The target is a DUF2087 domain-containing protein from Eubacteriales: MEGSPRMINIIKFVNARRQVIFIPSKNRVKLPVLQYLAAKTEPERDYTEREVTALLSGWLSGPDPDVARRLLIDEGLLARTIDGARYWRRPFDENWSIH

The starting binder is a nanobody, numbered sequentially along its chain: DVQLVESGGGLVQAGGSLGLSCAASGTTFSAARAGWYRQAPGKQREMVATSISVSTTNYADSAKGRFTISRDNAKNTVYLQMNSLKPEDTAVYYCNYQVYLSRRSNAEYWGQGTQVTVSS

All structures and binding outcomes here are computed estimates, and none has been measured.

Here is what Ser30Arg + Arg103Leu does to the starting binder: it sharply lowers predicted affinity. Arg30, in CDR1, gains a salt bridge to target Asp74. In CDR3, Leu103 still rests against target Glu44 and Trp88 but cannot replace arginine's salt bridge to target Asp46, and binder Tyr100 loses its backbone hydrogen bond to target Ile82. The CDR3 losses may outweigh the new charge pair. The starting design remains the incumbent, the best so far.

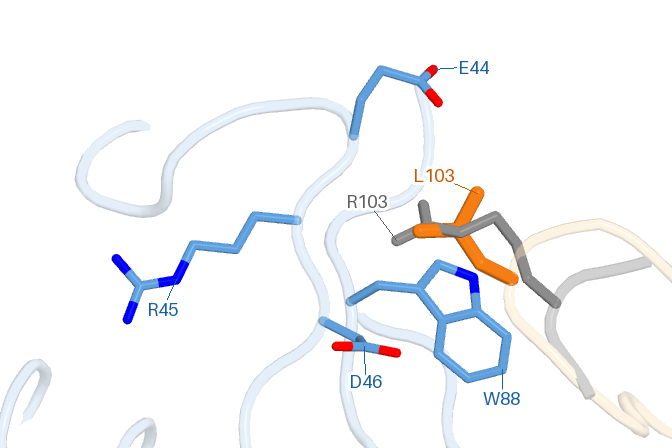
Arg103Leu beside target Glu44, Asp46 and Trp88, with the old side chain gray, the new one orange and target residues blue. These views use one predicted model apiece and draw its polar contacts as dashes; the text goes by what most predictions agree on, which may be fewer bonds.

Following Tyr100Leu + Ser102Ile, predicted binding is greatly reduced. In the incumbent, Tyr100 lies against target Ala79 and Trp88, while Ser102 only grazes the surface. The variant cannot be placed reliably, so its contacts are unknown, but leucine may be a poor substitute for a flat aromatic ring.

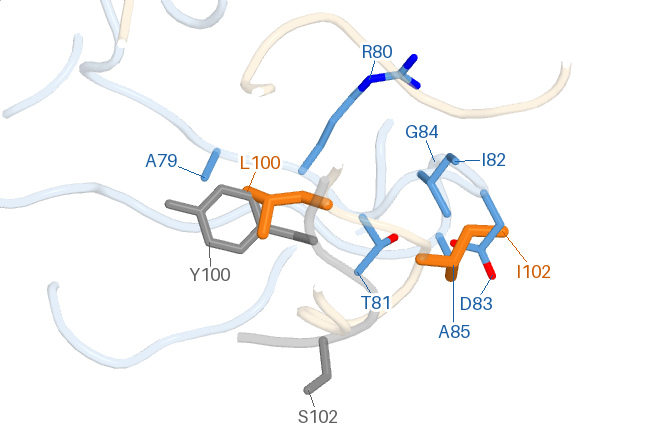
Tyr100Leu + Ser102Ile, overlaid on the incumbent's pose near target Ala79, Thr81 and Ile82.

With Ser30Tyr + Asn106Arg, the binder's predicted affinity rises. Tyr30 settles against target Ile73, which serine scarcely reached. Arg106 brings a positive charge near target Arg90, where asparagine made no lasting contact. Covering the hydrophobic isoleucine seems the likelier benefit, although the edits are not tested separately. Both enter the new incumbent.

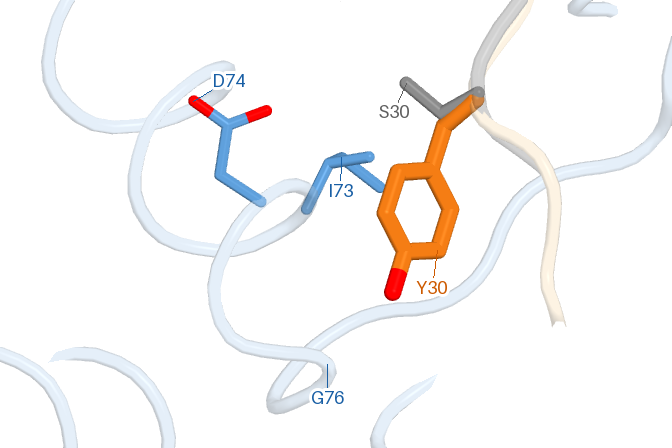
Ser30Tyr beside target Ile73, Asp74 and Gly76.

The effect of Tyr30Asp + Ala31Gly + Arg33Thr + Ser102Thr is to lower predicted affinity. Asp30 keeps contact with target Ile73 and forms salt bridges to target Arg70 and Arg80, but also approaches the negative target Asp74. Binder Phe29 leaves target Ile82, and the other edited residues make little or no contact. Repulsion and lost packing may cost more than the salt bridges return.

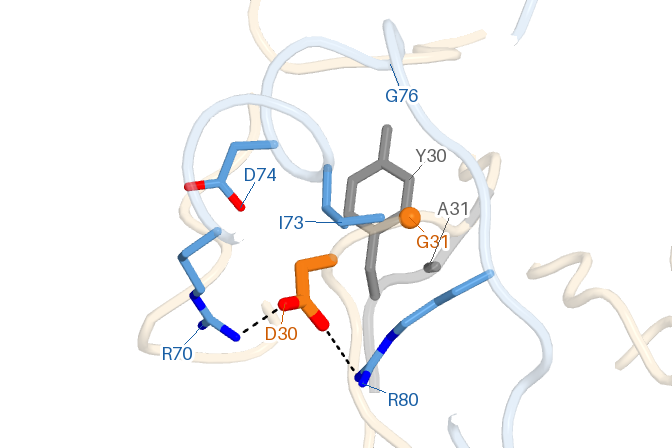
Tyr30Asp + Ala31Gly near target Arg70, Ile73, Asp74 and Arg80.

After Ser53His + Ser102Tyr, predicted binding is far weaker. Ser53, in CDR2, sits against target Glu75 in the incumbent, and Ser102 brushes target Thr81 and Trp88. Both edits put rings in place of small side chains, so crowding is plausible, but no dependable pose emerges to show it.

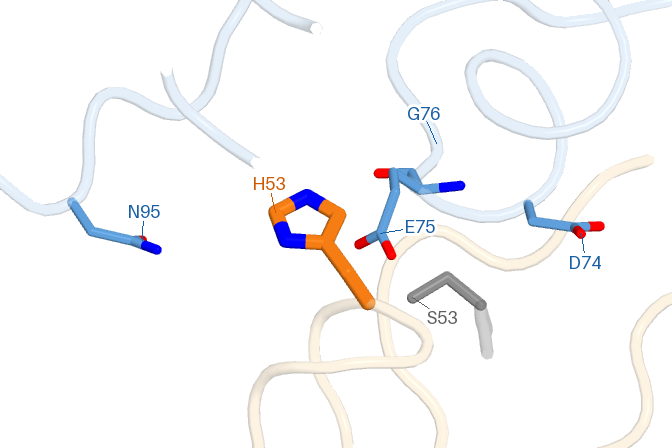
Ser53His beside target Asp74, Glu75 and Gly76.

The binder is next modified through Ser53Ala + Asn58Lys + Tyr97Glu + Arg104Tyr, and its predicted affinity rises. Ala53 rests on target Glu75 as serine did, while nearby binder Ser55 gains a hydrogen bond to target Asn27 and another from its backbone to target Glu75. The other edited positions have no stable contact before or after. A better seated CDR2 may explain the gain, though no single edit can claim it. All four are carried forward.

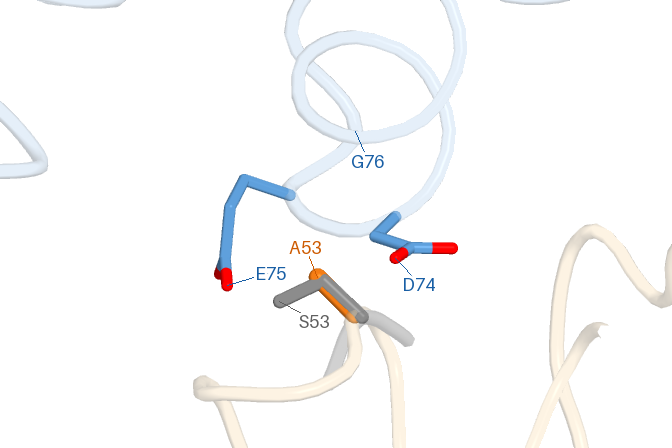
Ser53Ala beside target Asp74, Glu75 and Gly76.

Here is what Tyr30Ser + Leu101Ile does: it leaves predicted affinity about the same. Tyr30 now touches target Ile73 and Arg80, and serine retains only the latter. Ile101, like leucine, skims target Thr81 and Ile82. The ring at position 30 therefore seems dispensable in this setting, but the incumbent stays.

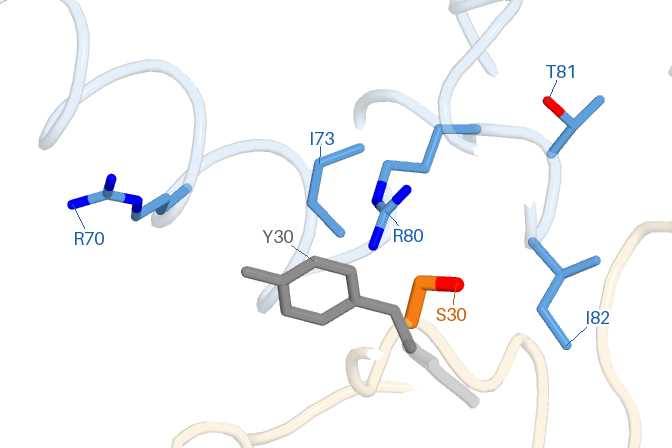
Tyr30Ser near target Arg70, Ile73 and Arg80.

Following Phe29Trp + Tyr30Lys + Ser55Arg, modelled binding is reduced. Arg55 keeps a hydrogen bond to target Asn27 and forms a salt bridge with target Glu75, but comes close to the target's own Lys30. In CDR1, Trp29 and the new lysine give up packing on target Ile82, Ile73 and Arg80. Either the like charges or the looser loop could be responsible.

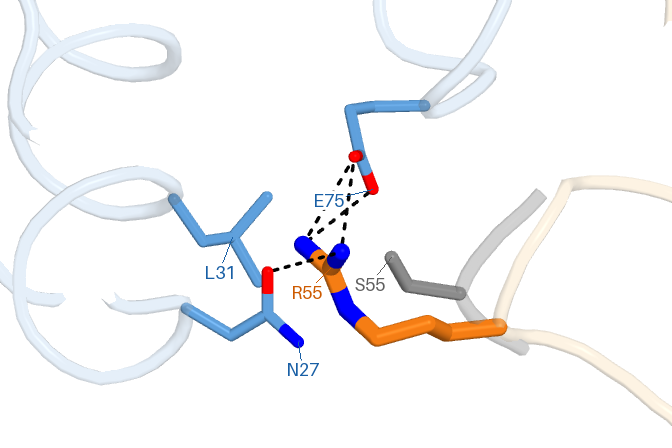
Ser55Arg beside target Asn27, Leu31 and Glu75.

With Tyr30Ser + Arg103Val, predicted affinity falls steeply, and no reliable pose is found. Valine is too short and uncharged to reproduce the salt bridge from Arg103 to target Asp46. Because Tyr30Ser was tolerated alongside Leu101Ile, suspicion falls mainly on the loss of arginine.

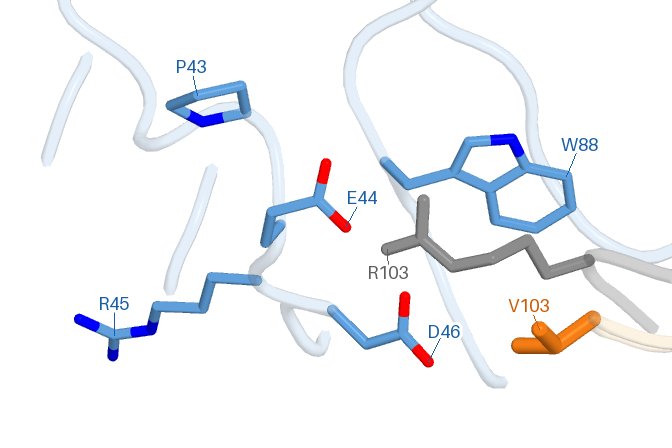
Arg103Val, overlaid on the incumbent's pose near target Glu44, Asp46 and Trp88.

The effect of Tyr30Gln + Ser55Lys + Tyr100Asp + Leu101Gln is a large drop in predicted affinity. The edits remove the rings that cover target Ile73 and Trp88, along with the hydroxyl that bonds to target Asn27 and Glu75. Aspartate would probably be costly to bury against tryptophan, but the variant's placement is too uncertain to assign a cause.

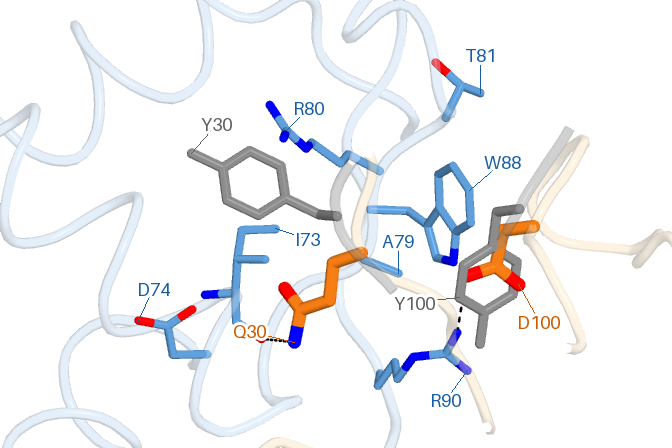
Tyr100Asp + Tyr30Gln near target Ile73, Ala79, Arg80 and Trp88.

After Ala53Val + Val99Ile, computed binding is much weaker. Ile99 keeps valine's contact with target Ile82, but position 53 shifts from target Glu75 to Gly76. Binder Val54 loses both its packing and its backbone hydrogen bond with target Asp74, and Ser55 loses its bond to target Asn27. This suggests that the branched Val53 pushes CDR2 out of position.

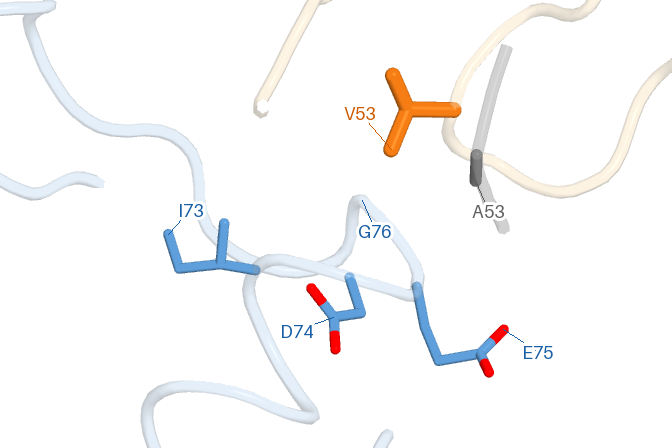
Ala53Val beside target Asp74, Glu75 and Gly76.

When the binder is modified through Tyr30His + Ser55Asp + Arg103Leu, its predicted affinity falls sharply. There is no trustworthy pose, so only the old contacts offer clues. Asp55 would put a negative charge beside target Glu75, where serine makes hydrogen bonds, and Leu103 again removes the charge that pairs with target Asp46.

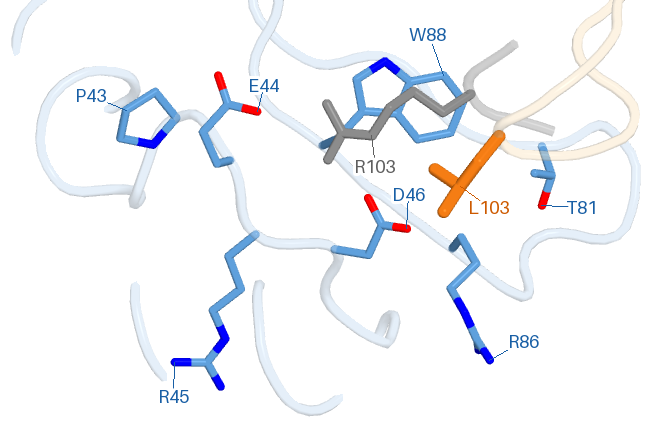
Arg103Leu, overlaid on the incumbent's pose near target Glu44, Asp46 and Trp88.

Here is what Tyr30Ser + Arg33Ile + Ala53Ser + Glu97Tyr does: it lowers predicted affinity. Ser53 adds a hydrogen bond to the backbone of target Glu75, yet binder Ser55 loses the bonds it gained earlier to target Asn27 and Glu75. Ser30 makes only glancing contact where tyrosine packed, and positions 33 and 97 stay off the interface. The new hydrogen bond apparently fails to repay these losses.

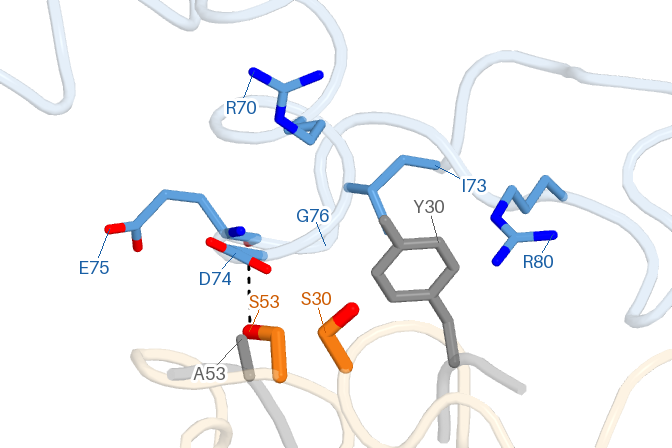
Ala53Ser + Tyr30Ser near target Ile73, Asp74, Glu75 and Arg80.

Following Ala31Gly + Tyr100Trp + Glu108Arg, predicted binding is enhanced. Trp100 preserves tyrosine's packing on target Ala79 and Trp88 and its backbone bond to target Ile82, and its larger ring also reaches target Arg90. Gly31 lightly touches target Ile73, neighbouring binder Tyr30 gains contact with target Arg70, and position 108 still has no steady partner. Broader aromatic packing in either loop could account for the gain. This variant becomes the incumbent.

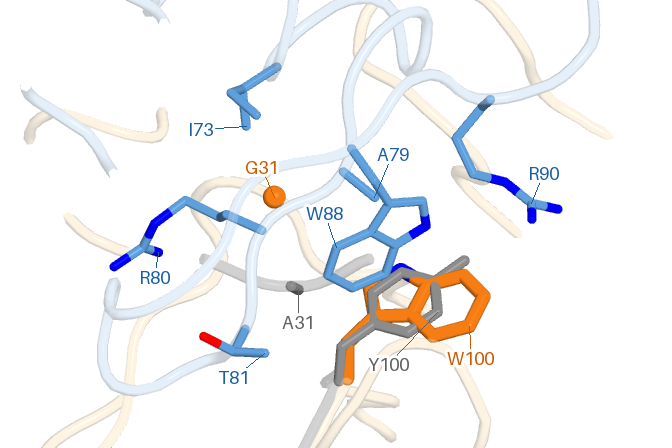
Tyr100Trp + Ala31Gly near target Ile73, Ala79, Trp88 and Arg90.

With Thr27Leu + Tyr30Met + Ala53Tyr + Val99Ala, predicted affinity falls a long way. Leu27 gains packing on target Ile82, which Ala99 still touches, and Tyr53 spreads across target Glu75 and Gly76. Met30, however, loses tyrosine's close fit against target Arg70, Ile73 and Arg80, as well as the backbone hydrogen bond to that last residue. This loss, added bulk at 53 and a smaller side chain at 99 may all contribute.

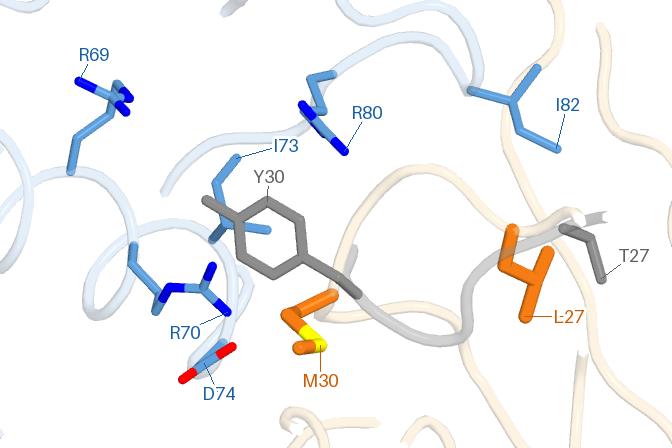
Tyr30Met + Thr27Leu near target Arg70, Ile73, Arg80 and Ile82.

The effect of Thr27Asn + Ala53Val is to lower predicted affinity. Binder position 27 stays at the fringe, and Val53 maintains contact with target Glu75. Although binder Thr28 gains packing on target Ile82, Ser55 loses its hydrogen bond to target Asn27. That bond also disappeared in the earlier Val53 variant, strengthening the inference that valine disturbs CDR2.

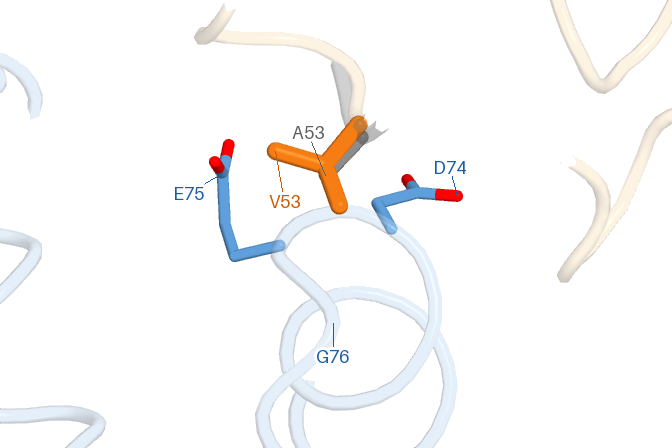
Ala53Val near target Asp74, Glu75 and Gly76.

After Tyr30Ser + Gln98Leu + Val99Leu + Trp100Tyr, modelled binding is reduced. Ser30 keeps the backbone bond to target Arg80 and adds a hydrogen bond to target Asp74, but the ring's packing is gone. Tyr100 no longer reaches target Arg90. Leu99 still meets target Ile82 and position 98 remains out of contact, so the smaller aromatic surface is the likeliest explanation.

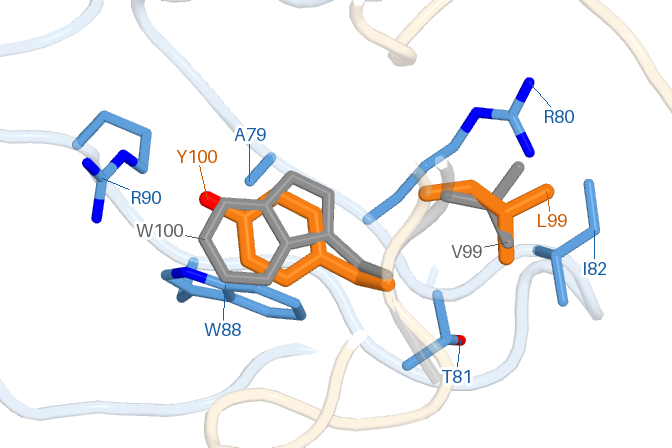
Trp100Tyr + Val99Leu near target Ala79, Ile82, Trp88 and Arg90.

When the binder is modified through Thr28Phe + Ala53Pro + Ser55Ala + Leu101Asp, its predicted affinity drops steeply. Ala55 lacks the hydroxyl that bonds to target Asn27 and Glu75, and Pro53 may constrain the CDR2 backbone unfavorably. Positions 28 and 101 previously only brushed the surface around target Ile82. Without a credible pose, these explanations remain tentative.

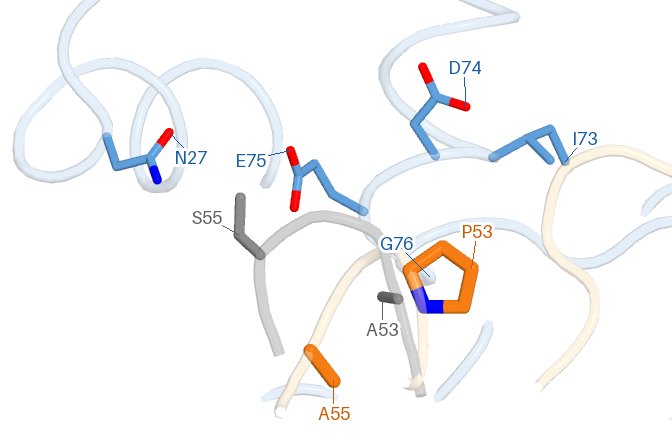
Ser55Ala + Ala53Pro, overlaid on the incumbent's pose near target Asn27, Asp74 and Glu75.

The best design overall is the incumbent carrying Ser30Tyr + Ala31Gly + Ser53Ala + Asn58Lys + Tyr97Glu + Tyr100Trp + Arg104Tyr + Asn106Arg + Glu108Arg. Its interface is modelled with confidence, and it is predicted to bind far better than the start.

Its sequence is: DVQLVESGGGLVQAGGSLGLSCAASGTTFYGARAGWYRQAPGKQREMVATSIAVSTTKYADSAKGRFTISRDNAKNTVYLQMNSLKPEDTAVYYCNEQVWLSRYSRARYWGQGTQVTVSS

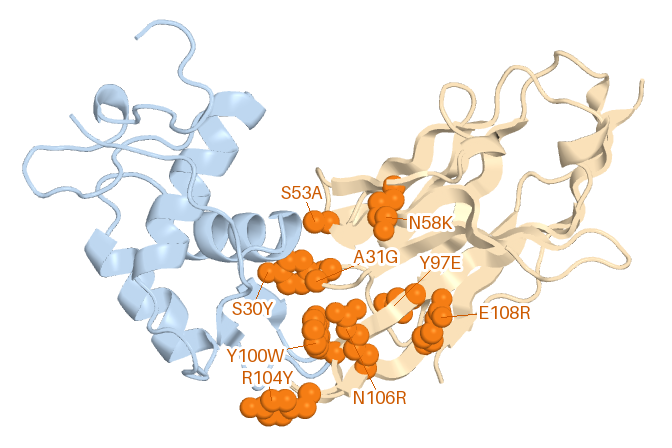
The final complex, with the target pale blue, the binder pale orange and side chains that differ from the start as orange spheres.

Against this target, the predictions favor a CDR3 with a large aromatic residue at 100, preferably tryptophan, over target Ala79, Trp88 and Arg90. Beside it, hydrophobic Val99 meets target Ile82, and Arg103 pairs with target Asp46. In CDR2, they favor a small alanine at 53, Val54 bonded backbone to backbone with target Asp74, and a small polar serine at 55 between target Asn27 and Glu75. In CDR1, tyrosine at 30 suits target Arg70, Ile73 and Arg80, although serine is tolerated in one setting.

Because the edits always come in groups, these preferences are inferences, and retained edits with no target contact may be passengers. The predictions argue against removing the charge at 103 or the ring at 100, exceeding alanine's size at 53, and placing a charge at 55. They also discourage adding a salt bridge at the expense of existing packing or backbone hydrogen bonds.